# Fitting a minibinder to an AsnC/Lrp ligand binding domain

The target was an AsnC/Lrp transcription regulator ligand binding domain-containing protein from the TACK group: MPEALVAINVNVGKEDEVFNKLLEMPEVKEVFMVYGIYEIIALVEAPTMDQLRETITGKIRKVDGVKMTLTMVIVTRRVKNKG

The starting design was a 94-residue minibinder: SDEEEEIIEVVVSKDFDEEVEEYVEFVLPLGGKKIIVKVPGDDEELKEAVKEALKKLAKNSDDVEPDEDKKADNIAEAILRALLRLLLRILKKQ

The site centered on the target's β-sheet. The binder's first strand paired with target T71 through R78, and the following loop set F16 against a target helix. The binder's second helix lay across the sheet, covering target L5, A7, L70 and M72.

All structures and outcomes here are a model's predictions, unverified by experiment. Each variant was built on the best design so far, the incumbent, and compared with it.

## The paired strand and the sheet face

In E6L+E9R+L84A+L88A, binder E6 had grazed the target's tail, E9 had hydrogen-bonded to target V75 and T76, and both leucines had packed around target A7. The set made for a worse predicted binder. The pose shifted, neither alanine kept steady contact, and R9 sat near target R77. Lost packing and charge repulsion may both have contributed.

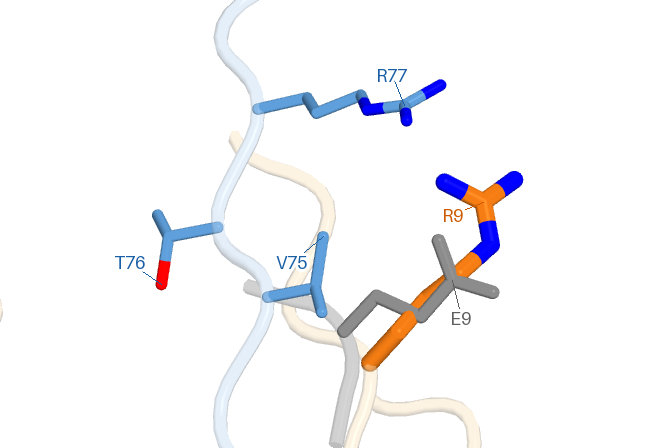
E9R beside target V75, T76 and R77, with the old side chain gray, the new one orange and target residues blue. These views use one predicted model apiece and draw its polar contacts as dashes; the text counts only contacts that most of the models share.

E5Q+R81E+R85P+R89Y changed a backbone partner of target K80, two arginines resting on target I41 and another grazing target E39. The computed outcome was negative for binding. In a shifted pose, E81 only skimmed the target and P85 lost contact. Proline lacks a backbone NH and may have disturbed the helix.

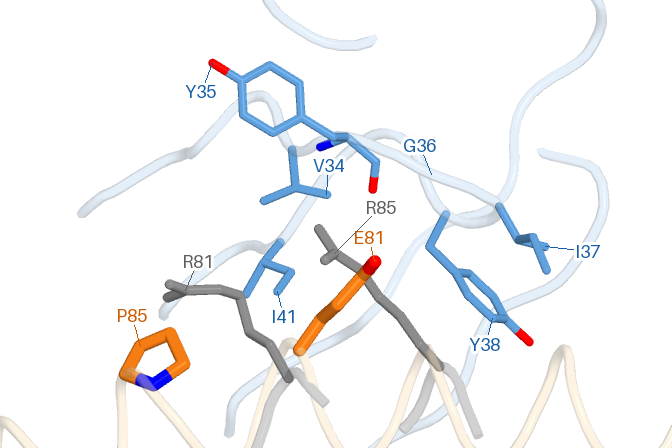
R81E and R85P near target V34 through Y38 and I41, with the old binder overlaid on the new pose.

For E5P+I7L+L80F+R81E, the old E5 and I7 had bonded to the backbone of the target's tail, while L80 and R81 shared target L5. Swapping these in left a far weaker predicted binder. The pose moved, both backbone bonds vanished, F80 kept only target M72, and E81 lost contact. Loosening strand and helix together probably compounded the damage.

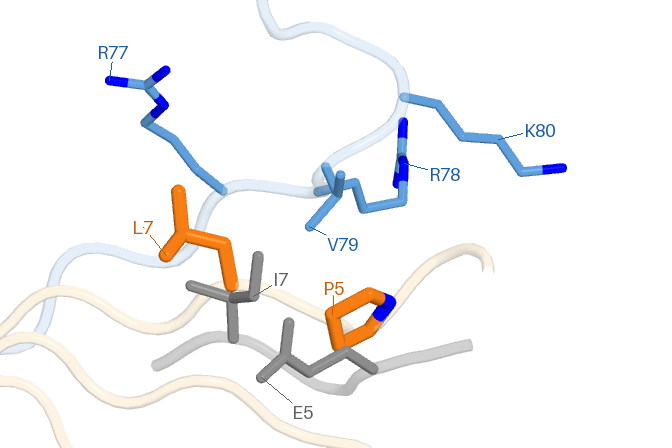
I7L and E5P alongside target R77 through K80.

I8L+L84M+R85S+L88E altered a strand residue brushing target T76 and helix residues covering target A7, I41 and their neighbors. The prediction against the target was unfavorable. Binder L8 gained packing against target I74 and T76, but the pose shifted and M84 and E88 disengaged. A charge at 88 likely suited that largely nonpolar patch poorly.

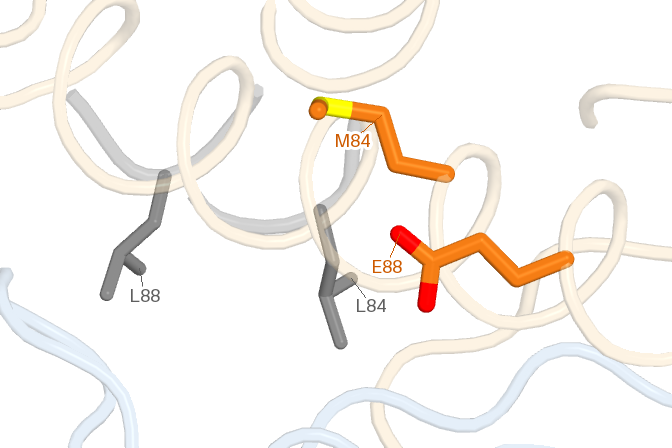
L84M and L88E, with the old binder superimposed on the new pose.

Consider E5Q+S13R+K14R+R81K. Binder E5 and S13 had paired with target K80 and T71, K14 had grazed target T69, and R81 had lain on target L5, F32 and I41. Predicted affinity was neither appreciably raised nor lowered. Both backbone pairings survived, and K81 still reached target L5 and F32, suggesting that lysine's hydrocarbon stem could stand in for arginine's.

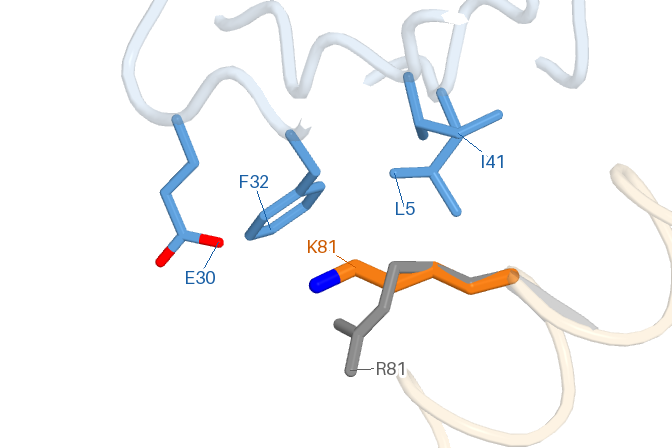
R81K among target L5, E30, F32 and I41.

E5V+E9L+K14S+L88Y replaced residues that had bonded to target K80, bonded to V75 and T76, brushed T69, and packed against A7, E39 and M68, respectively. The combination made for a far worse modelled binder. As the pose shifted, L9 lost target T76 and Y88 found no steady partner. Tyrosine's hydroxyl may have been hard to bury, though its effect was not isolated.

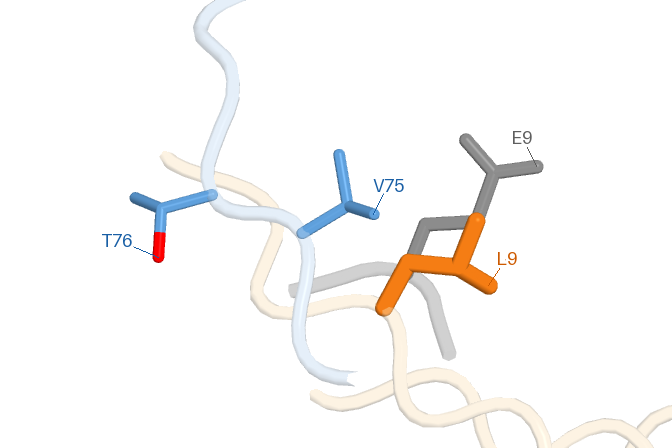
E9L next to target V75 and T76.

In E5W+E9L+V10Y+K92F, the glutamates had paired with target K80, V75 and T76, V10 had touched target M72 and I74, and K92 had formed a salt bridge with target E39. The computed result was strongly negative for binding. Y10 took over the backbone bond to target V73, and L9 inherited V10's packing partners. The strand had apparently slipped by one residue, perhaps to accommodate the ring.

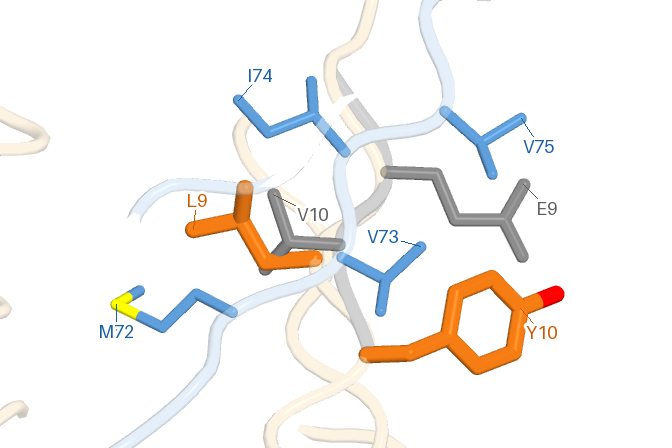
E9L and V10Y along target M72 through V75, with the old binder placed on the new pose.

V11L+S13D+V27T+L87I changed the backbone partners of target V73 and T71, a residue without steady target contact, and a leucine on target L70. The swap left a stronger predicted binder, which became the incumbent. The substituted positions kept their partners, while binder D15 gained a hydrogen bond to target R61 and L88 reached target L70. Subtly better seating is plausible, but no single substitution can take the credit.

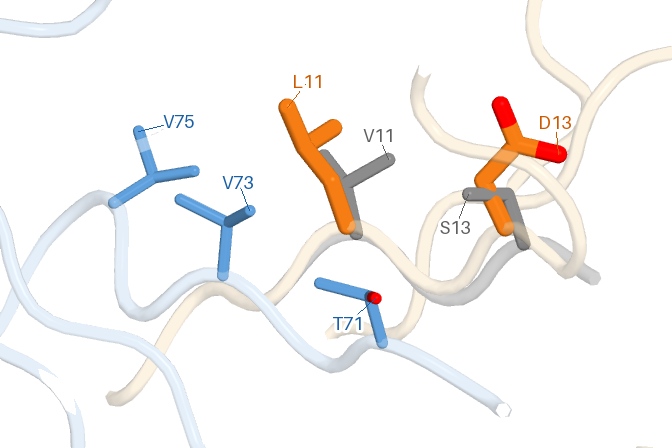
V11L and S13D with target T71, V73 and V75.

## The binder's second helix and the target's tail

Before E6L+L46M+L84W+R85N, binder E6 had made a salt bridge with target R77, L46 had grazed target L70, L84 had nestled among target L5, V6, A7, L70 and M72, and R85 had touched target V34 and I41. The prediction was strongly unfavorable. W84 and N85 lost steady contact in a shifted pose, possibly because tryptophan was too bulky for leucine's place.

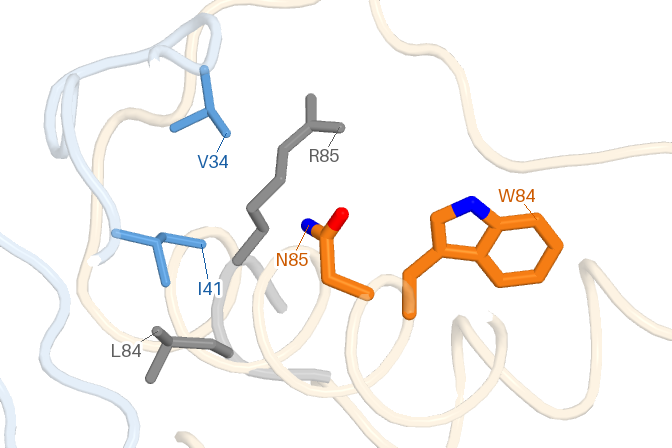
L84W and R85N near target V34 and I41, with the old binder overlaid on the new pose.

Take E5K+D73N+E77Q+L83S. Binder E5 had paired with target K80, D73 had brushed target R77, E77 had sat near the like-charged target E3, and L83 had covered target M72. Modelled affinity was lowered. N73 gained a hydrogen bond to target R77, but K5 lost its pairing and S83 its packing. Those losses seemingly outweighed any relief from repulsion.

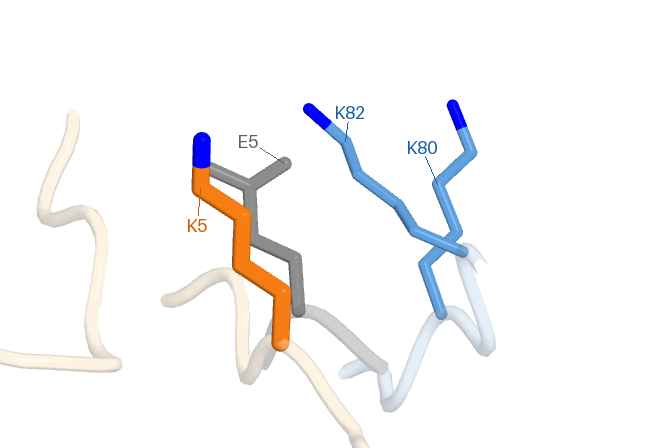
E5K beside target K80 and K82.

## The strand, its loop and the patch around target L70

In V10L+V12Q+F16W+R81Q, the valines had flanked target M72, F16 had lain against target L52, R53 and I56, and R81 had covered target L5, F32 and I41. These changes made for a far worse predicted binder. W16 still reached the target helix, but Q12 made only glancing contact, Q81 disengaged and the strand pairing slid. A polar side chain at 12 probably matched target L70 and M72 poorly.

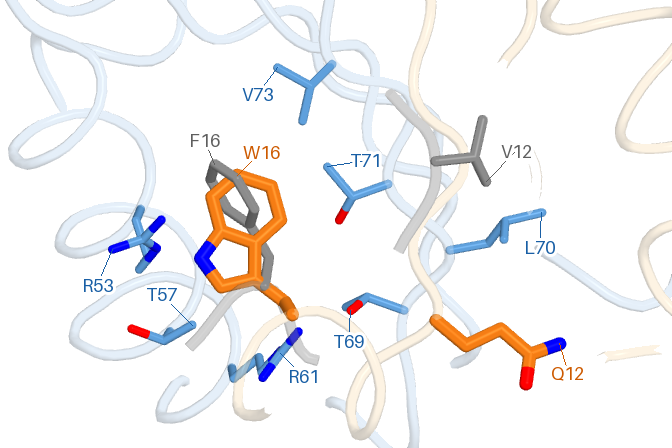
F16W and V12Q amid target residues including R53, T57, L70 and V73.

I7W+V12Y+L80M+L88F replaced an isoleucine paired with target R78, two residues touching target M72, and a leucine on target A7, E39, M68 and L70. The computed outcome was sharply negative for binding. The model could not place the binder reliably, so contacts cannot explain the result.

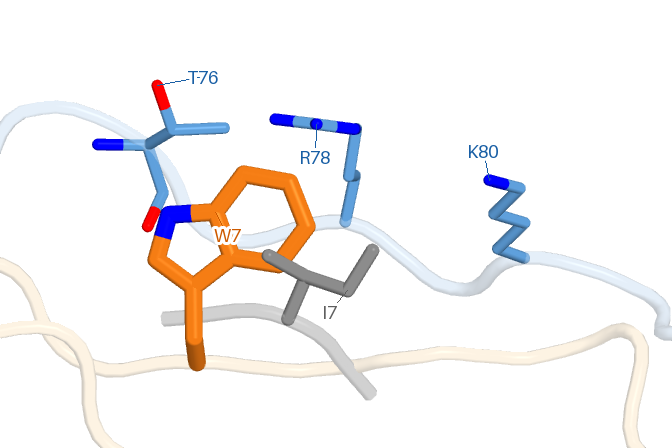
I7W near target T76, R78 and K80, with the variant superimposed on the earlier design's pose.

For D2P+E5Q+R81I+L88F, the old D2 had no steady partner, E5 had paired with target K80, R81 had touched target L5, F32 and I41, and L88 had sat between target A7, E39, M68 and L70. Swapping these in gave a stronger predicted binder and a new incumbent. F88 kept leucine's partners and added target I8, N9 and T69, while Q5 and I81 touched less than their predecessors. The ring's broader packing is a likely contributor, although L88F had not rescued the preceding variant.

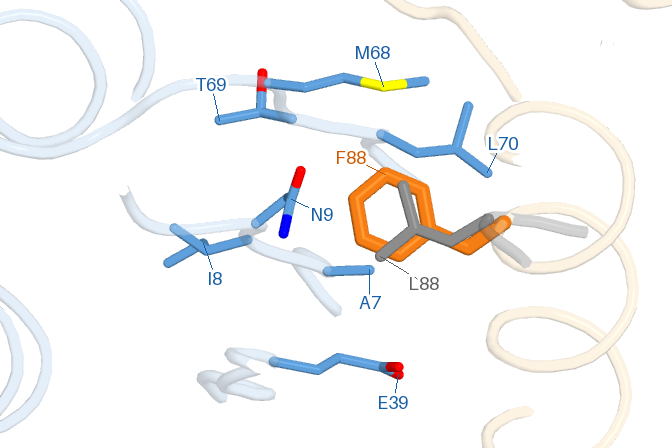
L88F against target A7 through N9, E39 and M68 through L70.

L11I+V12D+F16L+K92L changed residues that had, respectively, paired with target V73, covered L70 and M72, leaned on the target helix, and formed a salt bridge with E39. The prediction was heavily unfavorable. The binder adopted a different pose, with I11 pairing to target T71 and L16 losing most of the ring's contacts. The cost of burying aspartate at 12 may have driven the rearrangement.

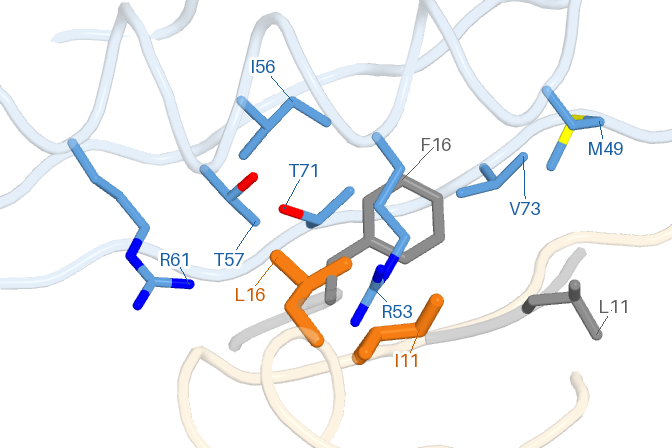
F16L and L11I with target residues including R53, T57, T71 and V73.

## Around target V75 and E39

Consider E9D+L84E+R85L+K92E. Binder E9 had paired with target V75 and T76, L84 had sat on the nonpolar sheet face, and R85 and K92 had made salt bridges with target E39. Predicted affinity stayed about level, and the incumbent remained. E84 and E92 lost contact in a shifted pose, but D9 formed a salt bridge with target R77 and L85 met target F32 and I41. These gains may have offset the losses.

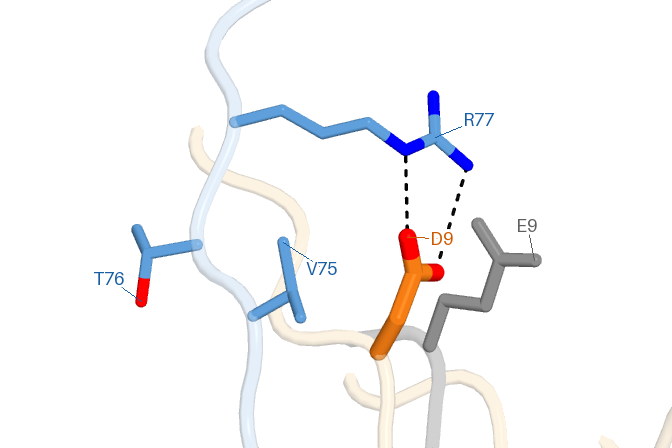
E9D beside target V75, T76 and R77.

In E9Q+D15G+A72I+F88E, binder E9 had held target V75 and T76, D15 had made a salt bridge with target R61, A72 had lacked steady contact, and F88 had filled the patch around target A7 and M68. The set made for a worse predicted binder. The pose shifted and I72 reached target V34, but Q9 lost target T76, G15 lost the salt bridge, and E88 disengaged. Trading the ring for a charge was plausibly part of the cost.

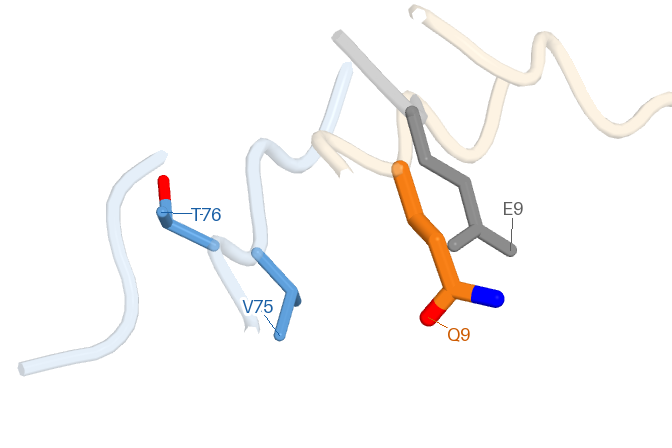
E9Q alongside target V75 and T76.

## What this target wants from a binder

The best design carried V11L+S13D+V27T+L87I and D2P+E5Q+R81I+L88F. It was predicted to bind far better than the start, with a confidently modelled interface.

Its sequence was: SPEEQEIIEVLVDKDFDEEVEEYVEFTLPLGGKKIIVKVPGDDEELKEAVKEALKKLAKNSDDVEPDEDKKADNIAEAILIALLRLIFRILKKQ

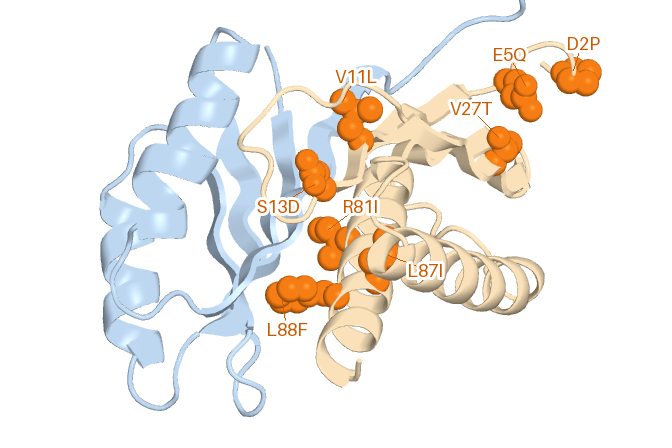
The final complex, with the target pale blue, the binder pale orange and side chains that differ from the start as orange spheres.

The predictions favor a strand whose positions 9, 11 and 13 pair with the backbone of target V75, V73 and T71, with small nonpolar residues at 10 and 12 facing target M72. In the following loop, they favor phenylalanine at 16 against the target helix and acidic residues at 15 and 17 near target R61.

On the binder's second helix, they favor aliphatic side chains at 80, 83, 84, 87 and 91, a side chain with enough hydrocarbon at 81 to cover target L5, and leucine or phenylalanine at 88. Binder L84 and the salt bridges from 85 and 92 to target E39 appeared replaceable when other contacts formed.

The changes to avoid are bulkier residues at 10, polar or charged ones at 12, glutamate at 81, proline within the helix, and alanine, glutamate or tyrosine at 88. Because substitutions always came in groups, each of these preferences remains an inference.